# Shaping a Three-Helix Binder to a Helical Groove

The target was a CBS-domain-containing protein from Methanopyri, possibly a single domain of it. The binder was a minibinder of 93 residues.

Target sequence: MRAEMWATKEYPRVKPEDSLEQAVRELTRYSEYTAVVVNGSDRLVGLVTSNDIARGLTAGAETVEEVCRSPESISPSDPITKAVEILTDSDLTLVPLEEDMRVVGVVTLRTVVELMSNLYDTPARDLLEKIHENVPGISWDEFIEAATMVFNRELNRDLTPEEFERKISDRTFGYVLWLMGGLENLFIYLFRLGEAVVARKVAKRRRELRGM

Starting binder sequence: DYKDLFRRFFSQFFSSGAGGDRVLRELFFEILELLVIAFILEINIEVYEDFDDDPEIRRELREAREKYDRADRELDEALREFDREVERYRRRR

Predicted structure:
């Protein structure tokens, strides 16, 4: 799912030369805790949070540029899960979408919470268990090894099978969708998992026939 | 093709606004499970037909075909039920 499908154009915008008081007013107007810092050409030059402003005020700072942080953005065509990663790994409450050096919208934490709360609340393990139950001739441990290998390869991760099994056991399906980079990537993963499982079964059977 | 069926179903689910309704979410995940199961069984059947001279593989292939036919039928039924529930949901709004 493309991030632009979930973006809003109603968000706090401030300039580097704006006072910290002006920035607080913009945050309050939108009921937000992160503002986008843009210059006179409407180019993204930074982000500023309520905490950044509070620290600046205690240090005697007067303007947004004195307290703002380096910009962080995604492409409108990026999967929504890139925005989710930034929001969960930081204290930002929105992520700007940048195209041609301009902010075209933002994805808010509010929207991400809505997406997660609307997903089916079932452990991701339950899906993999149901698939495994329908594929004869492979043990759960062998199936999880294949699932981990495909996950690591497709998503550029380095999990052990034990780490992977723990992640899918302690997480809802919505959280796994977030890790996979969206529904399309999840389906690509599941289809490639199916191919990998069958390939492993064939290789194992060929070795057994030759060894006997 | 189950990948094409998925892409059409996915588009329908999100364009309908169905993610806000519990019954439609439950049907969505049921259909997802059935799609993946049917796809994996189809690949399993297709690849194993090349090894049909092994008695153990013949038994597994027969089991996979029975499970495939059931999953494919259940998928068709779930897709029809989803369409009916979307219409009921829209009429309540």
């Amino acid at each position: 799912m493309r991030a632009e499908m979930w973006a809003t154009k109603e968000y706090p915008r401030v300039k580097p030369e704006d006072s910290l008081e002006q920035a607080v007013r913009e945050l309050t107007r939108y009921s937000e805790y992160t503002a986008v810092v843009v210059n006179g050409s409407d180019r993204l030059v930074g982000l500023v949070t309520s905490n950044d402003i509070a620290r600046g005020l205690t240090a005697g700072a007067e303007t947004v540029e004195e307290v703002c942080r380096s910009p962080e953005s995604i492409s409108p065509s990026d999967p929504i899960t890139k925005a989710v990663e930034i929001l969960t790994d930081s204290d930002l409450t929105l992520v700007p979408l940048e195209e041609d050096m301009r902010v075209v919208g933002v994805v808010t934490l509010r929207t991400v919470v809505e997406l997660m709360s609307n997903l089916y609340d079932t452990p991701a393990r339950d899906l993999l268990e149901k698939i495994h139950e329908n594929v004869p001739g492979i043990s759960w441990d062998e199936f999880i090894e294949a699932a981990t290998m495909v996950f690591n390869r497709e998503l550029n991760r380095d999990l052990t099978p034990e780490e992977f099994e723990r992640k899918i056991s302690d997480r809802t399906f919505g959280y796994v969708l977030w890790l996979m980079g969206g529904l399309e990537n999840l389906f690509i993963y599941l289809f490639r998992l199916g191919e990998a499982v069958v390939a492993r079964k064939v290789a194992k059977r060929r070795r057994e026939l030759r060894g006997m | 093709d189950y990948k094409d069926l998925f892409r059409r179903f996915f588009s329908q689910f999100f364009s309908s606004g169905a993610g806000g309704d519990r019954v439609l979410r439950e049907l969505f995940f049921e259909i997802l499970e059935l799609l993946v199961i049917a796809f994996i069984l189809e690949i399993n059947i297709e690849v194993y037909e090349d090894f049909d001279d092994d008695p153990e593989i013949r038994r597994e292939l027969r089991e996979a075909r029975e499970k495939y036919d059931r999953a494919d039928r259940e998928l068709d039924e779930a897709l029809r039920e989803f369409d009916r529930e979307v219409e009921r949901y829209r009429r309540r709004r």

No assay was run, so both the structures and the effects on binding described here are a model's predictions.

## The site

The binding site lay mostly on target helices. Its center was a greasy strip that included Leu183, Phe187, Phe191 and Val198, with Gly194 leaving a shallow spot between them. Charged residues bordered the strip: Glu184 and Glu195 were acidic, while Lys130, Lys201, Arg205 and Arg206 were basic. A short loop, Val135 to Gly137, closed one side, and Met1, Met5 and Trp6 lay near the target's start. The binder laid its first two helices along the strip, while its third helix faced the basic residues and the loop. In each trial below, a candidate was compared with the template, the best design up to that point.

## Helix 3 beside Arg205

The first candidate carried Ile57Tyr, near the start of the binder's third helix. This replacement was worth a look, because it was predicted not to move binding to the target. Ile57 had rested against target Arg205, and Tyr57 did the same. Elsewhere, binder Tyr48 gained a hydrogen bond to the backbone of Pro136, but binder Glu60 lost its salt bridge with Lys201. These changes may have offset one another. The template kept Ile57.

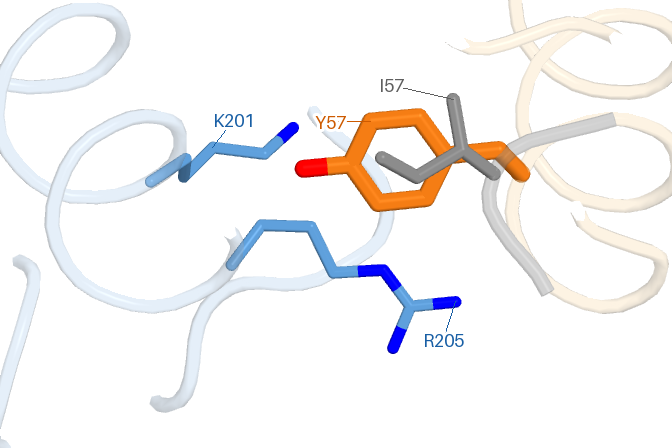
Ile57Tyr, with the old side chain in gray, the new one in orange, and target residues Lys201 and Arg205 in blue. These views use one predicted model apiece and draw its polar contacts as dashes; the text counts only contacts that most of the models share.

## The first loop and the middle of helix 2

The next candidate combined Gly19Tyr, in the loop after helix 1, with Leu41Asn, in helix 2. The pair was predicted to strengthen binding to the target. Gly19 had made no steady contact, whereas Tyr19 lay against target Trp6 and Leu119. Leu41 had only grazed Asn134; the side chain of Asn41 formed a hydrogen bond to that residue's backbone. An aromatic ring among greasy neighbors and a polar group beside exposed backbone both seem suitable, but the two effects were not separated. Both replacements entered the template.

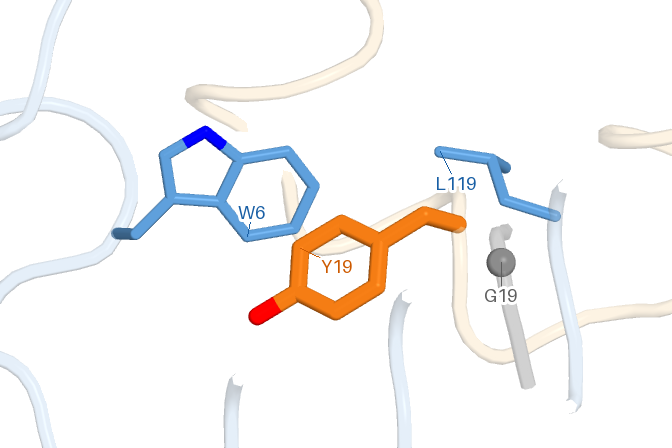
Gly19Tyr beside target residues Trp6 and Leu119.

Ile43Leu came next, in helix 2. The modelled effect of this replacement on target engagement was an improvement over the template. Ile43 had touched target Val198; Leu43 touched Val198 and also the side of Glu195. Two contacts from helix 1 disappeared, Phe13 with Leu119 and Phe14 with Met1. Leucine is the same size as isoleucine but branches differently, which may have let it cover more of this surface. Leu43 joined the template.

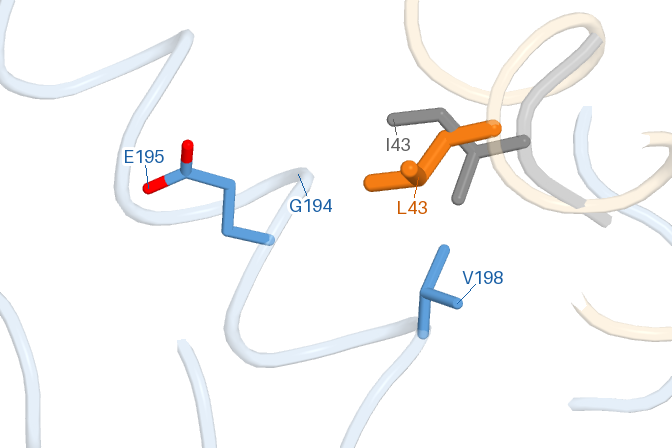
Ile43Leu beside target residues Gly194, Glu195 and Val198.

The following candidate paired Glu33Gln with Leu43Ile, both in helix 2. The best guess from the model was that the pair weakened binding. Gln33 still lay against target Leu127 and Lys130, but it no longer offered a negative charge to the lysine. Ile43 lost the contact with Glu195, reversing the preceding gain. Either change could have contributed, and the share due to Gln33 is unknown. The template kept Glu33 and Leu43.

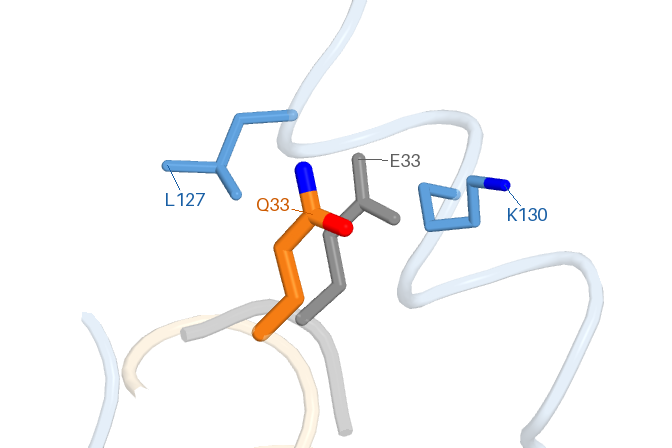
Glu33Gln beside target residues Leu127 and Lys130.

Ile40Gln and Asn41Val were then tried together, on neighboring positions of helix 2. The predicted outcome was a severe destabilization of the complex with the target. In the template, Ile40 nestled against Val135 and Gly194, while Asn41 held its hydrogen bond to the backbone of Asn134. With both replaced, the model could not place the binder reliably, so there were no new contacts to compare. The pair put a polar side chain where a greasy one had been and a greasy one where a polar one had been, a plausible cause of the loss. Neither was kept.

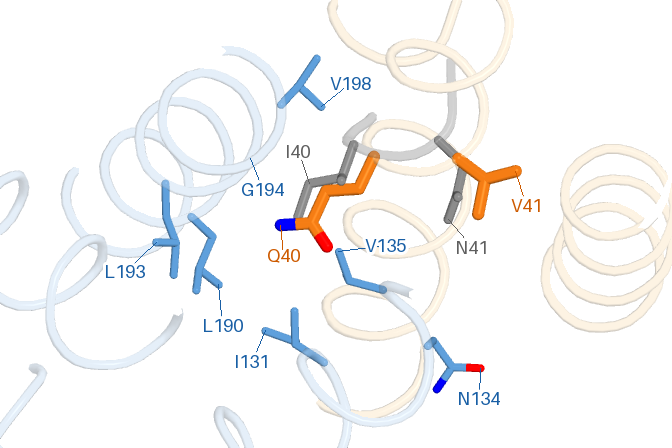
Ile40Gln and Asn41Val, with target residues Ile131, Asn134, Val135, Leu190, Leu193, Gly194 and Val198.

## The edge of helix 2 and the charged side of helix 3

Arg25His changed a residue at the start of helix 2. It was worth a look, because it was predicted to leave binding to the target about where it was. Arg25 had rested on target Asn118; His25 rested there too and reached Leu119, and binder Tyr19 gained a contact with Met1. The small gains in contact brought no clear benefit. Arg25 stayed in the template.

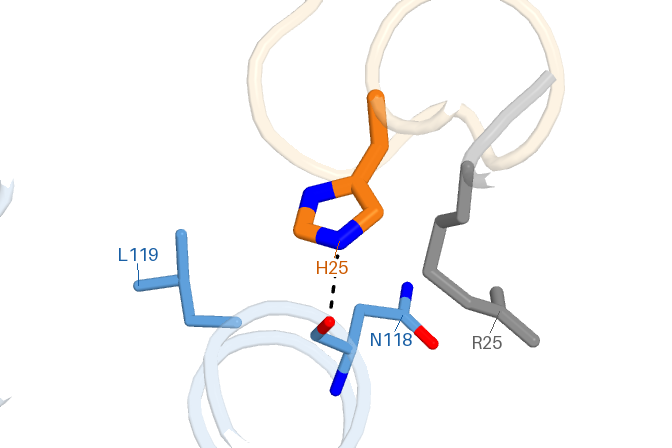
Arg25His beside target residues Asn118 and Leu119.

Glu60Arg reversed a charge on helix 3. This replacement was predicted to weaken binding to the target drastically. Glu60 had formed a salt bridge with Arg205. With Arg60, the model gave no dependable pose. The likely reason is charge: a positive side chain there would face a target surface already rich in positive charge, including Lys201 and Arg205. Glu60 was retained.

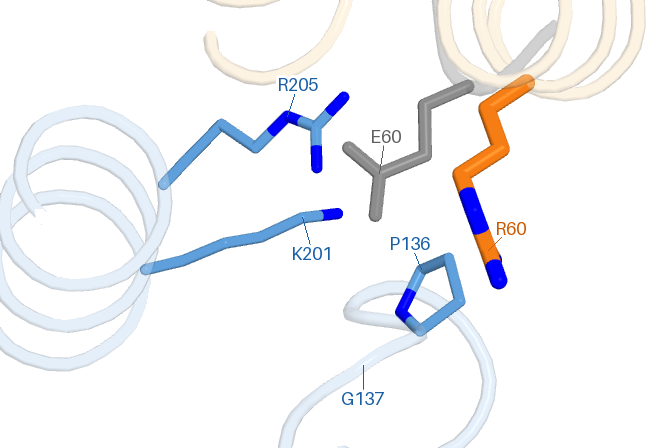
Glu60Arg beside target residues Pro136, Gly137, Lys201 and Arg205.

## Helix 1 and the second loop

Phe14Lys, near the end of helix 1, was the next replacement. Its computed effect on target engagement was an improvement over the template. Phe14 had touched target Met5, Trp6 and Leu183, all of them greasy. Lys14 gave up those contacts and formed a salt bridge with Glu184. The attraction between opposite charges may have outweighed the lost greasy contact. Lys14 was carried forward.

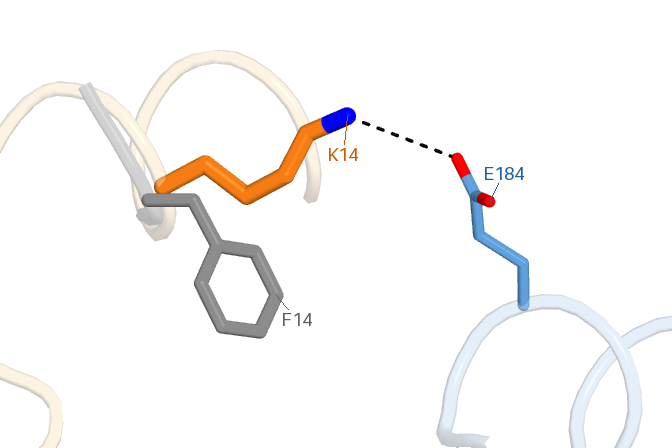
Phe14Lys beside target residue Glu184, with the old binder laid onto the new pose.

Tyr2Phe removed a single hydroxyl group near the start of helix 1. The model's guess was that this replacement weakened binding. Both the old and new rings lay against target Phe191, so the contacts at position 2 do not explain the result. The losses lay elsewhere: binder Lys3 no longer formed its salt bridge with Glu195, and binder Arg25 left Asn118. Tyr2 stayed.

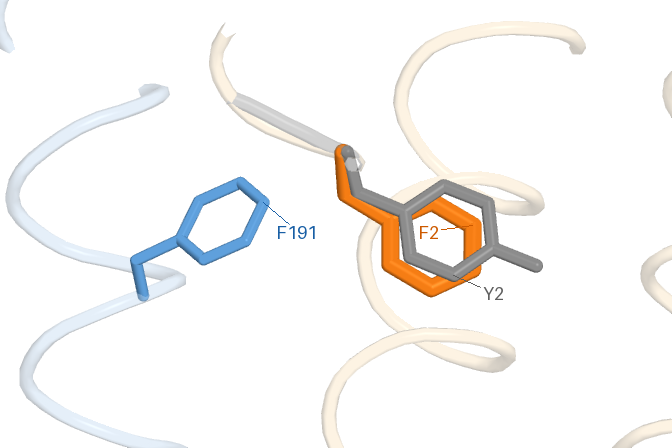
Tyr2Phe beside target residue Phe191, with the old binder laid onto the new pose.

Phe51His fell in the loop between helices 2 and 3. The predicted outcome was a less stable complex with the target. Phe51 had covered Val202, Arg205, Arg206 and Leu209; His51 made no steady contact with any of them. Histidine is smaller and more polar than phenylalanine, which probably suited this broad patch less well. Phe51 remained in the template.

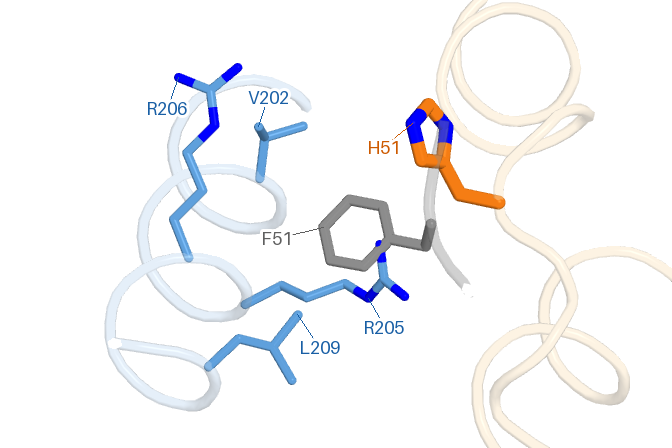
Phe51His beside target residues Val202, Arg205, Arg206 and Leu209.

Lys3Ile, in helix 1, was combined with Glu66Arg, in helix 3. The pair was worth a look, because it was predicted to impair binding to the target. Lys3 had touched Phe187 and Phe191 and paired with Glu195; Ile3 kept only Phe191. Position 66 had no steady target contact before or after. The lost salt bridge is therefore the more visible explanation, although Arg66 was not tested alone. The template kept both original residues.

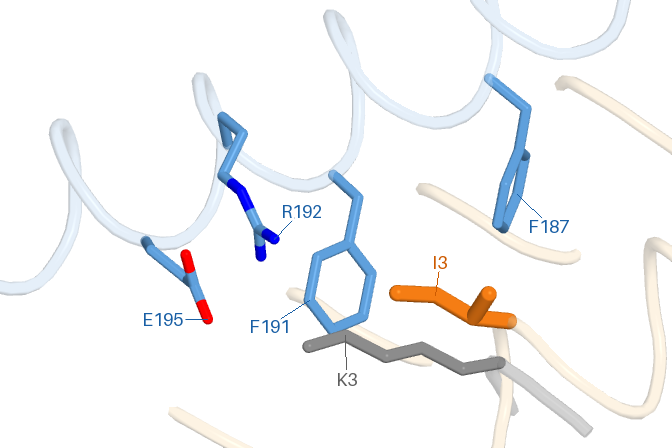
Lys3Ile beside target residues Phe187, Phe191, Arg192 and Glu195.

## Along helix 2 and back to Glu60

The next candidate joined Leu32Gly and Asn44Leu, both in helix 2. Together they were predicted to strengthen binding to the target. Leu32 had lain against Leu186, Phe187 and Leu190, and Gly32 merely brushed Phe187. Asn44 had made a hydrogen bond to Lys201; Leu44 instead covered Pro136, Val198 and the chain of Lys201. The new greasy contact at position 44 may have repaid the loss at 32, but the contacts cannot show whether Gly32 helped or was only tolerated. Both entered the template.

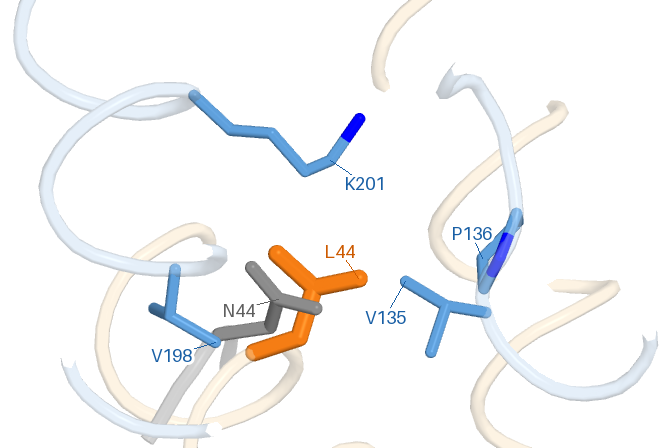
Asn44Leu beside target residues Val135, Pro136, Val198 and Lys201.

Phe39Tyr added a hydroxyl group in the middle of helix 2. Its modelled effect on target engagement was comparable to the template. Both side chains rested on Phe191 and Glu195, and Tyr39 added a hydrogen bond to Glu195. That extra bond brought no clear predicted gain, perhaps because the ring already made the main contacts. Phe39 was kept.

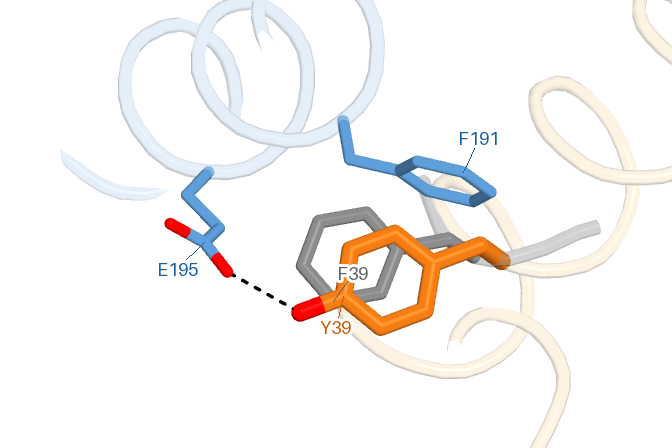
Phe39Tyr beside target residues Phe191 and Glu195.

Val47Gly, toward the end of helix 2, was tried with Glu74Lys, in helix 3. The model's guess was that the pair left binding unchanged. Val47 had touched Val198 and Val202, while Gly47 hardly met Val202. Binder Tyr48 gained contacts with Val202 and Arg205, which may have compensated. Position 74 had no steady target contact in either form. The template was not altered.

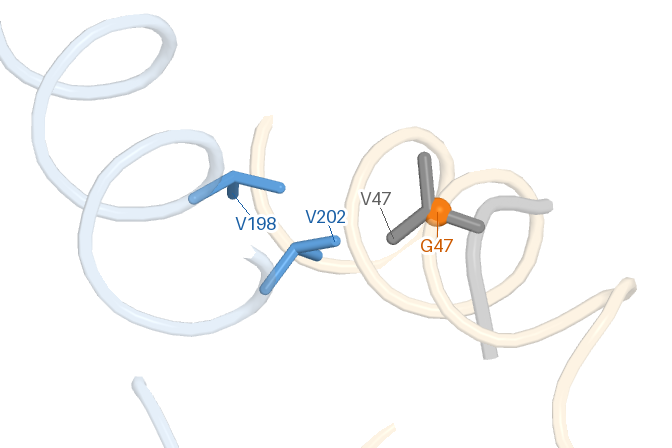
Val47Gly beside target residues Val198 and Val202.

Phe28Trp, in helix 2, was paired with Glu60Gln, in helix 3. The predicted outcome was a destabilized complex with the target. Trp28 kept the contacts of Phe28 with Leu183 and Phe187. Gln60 still touched Pro136 and Gly137, but a hydrogen bond to Lys201 replaced the salt bridge. Binder Phe10 and Tyr19 also left Leu183. The lost charge may have mattered, but the larger ring at 28 cannot be excluded. Both original residues stayed.

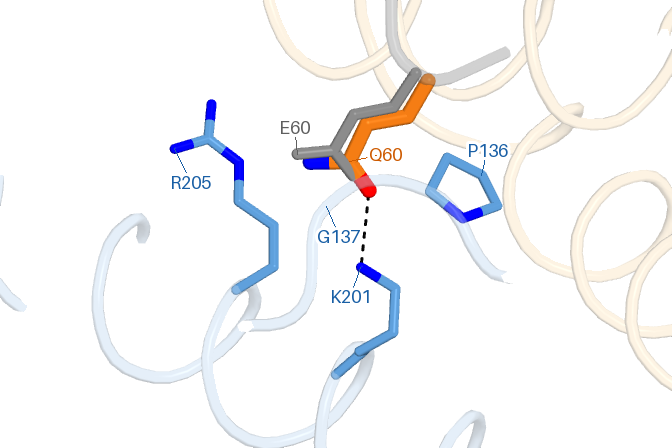
Glu60Gln beside target residues Pro136, Gly137, Lys201 and Arg205.

## The complex as a whole

The best design overall was the template formed by Leu32Gly and Asn44Leu, which also carried Gly19Tyr, Leu41Asn, Ile43Leu and Phe14Lys. Its predicted binding was far better than that of the starting design.

Final binder sequence: DYKDLFRRFFSQFKSSGAYGDRVLRELFFEIGELLVIAFINELLIEVYEDFDDDPEIRRELREAREKYDRADRELDEALREFDREVERYRRRR

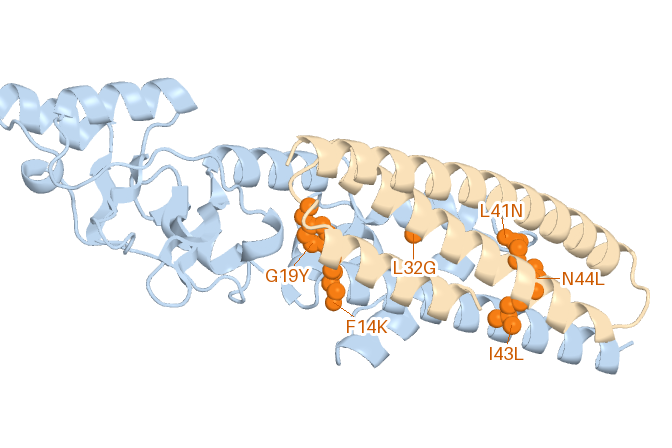
The whole final complex, with the target in pale blue, the binder in pale orange, and the side chains that differ from the start as orange spheres.

## What this target wants from a binder

The predictions favor greasy side chains along the target's central strip. In the final model, binder Phe6, Phe10, Phe28, Phe29, Val36 and Phe39 served this purpose. Position 43 favored leucine over isoleucine when tested alone. Leu44 and Tyr19 also appeared in improved designs, though each arrived with a partner. Phe51 should stay large and aromatic, since histidine lost its contacts.

Charge should oppose charge. Glu60 faced Lys201 and Arg205, and reversing its charge was severely harmful. Neutral glutamine at positions 60 and 33 also appeared in weaker candidates, but never alone. Lys14 suited Glu184, and Lys3 probably suited Glu195. Asn41 offered a side-chain hydrogen bond to the backbone of Asn134, though its own contribution was never isolated.

Some positions were more forgiving. Ile57 accepted tyrosine, Arg25 accepted histidine, and Phe39 accepted tyrosine, all with little predicted change. Val47 seemed tolerant of glycine, with the caveat of its partner. Tyr2 was a warning in the other direction: losing one hydroxyl was costly for reasons its own contacts did not reveal.

The main things to avoid are positive charge at position 60, the combined polar and greasy swap at positions 40 and 41, and the assumption that more contacts always mean stronger binding. Phe14Lys gave up three greasy contacts for one salt bridge and was still predicted to improve the complex.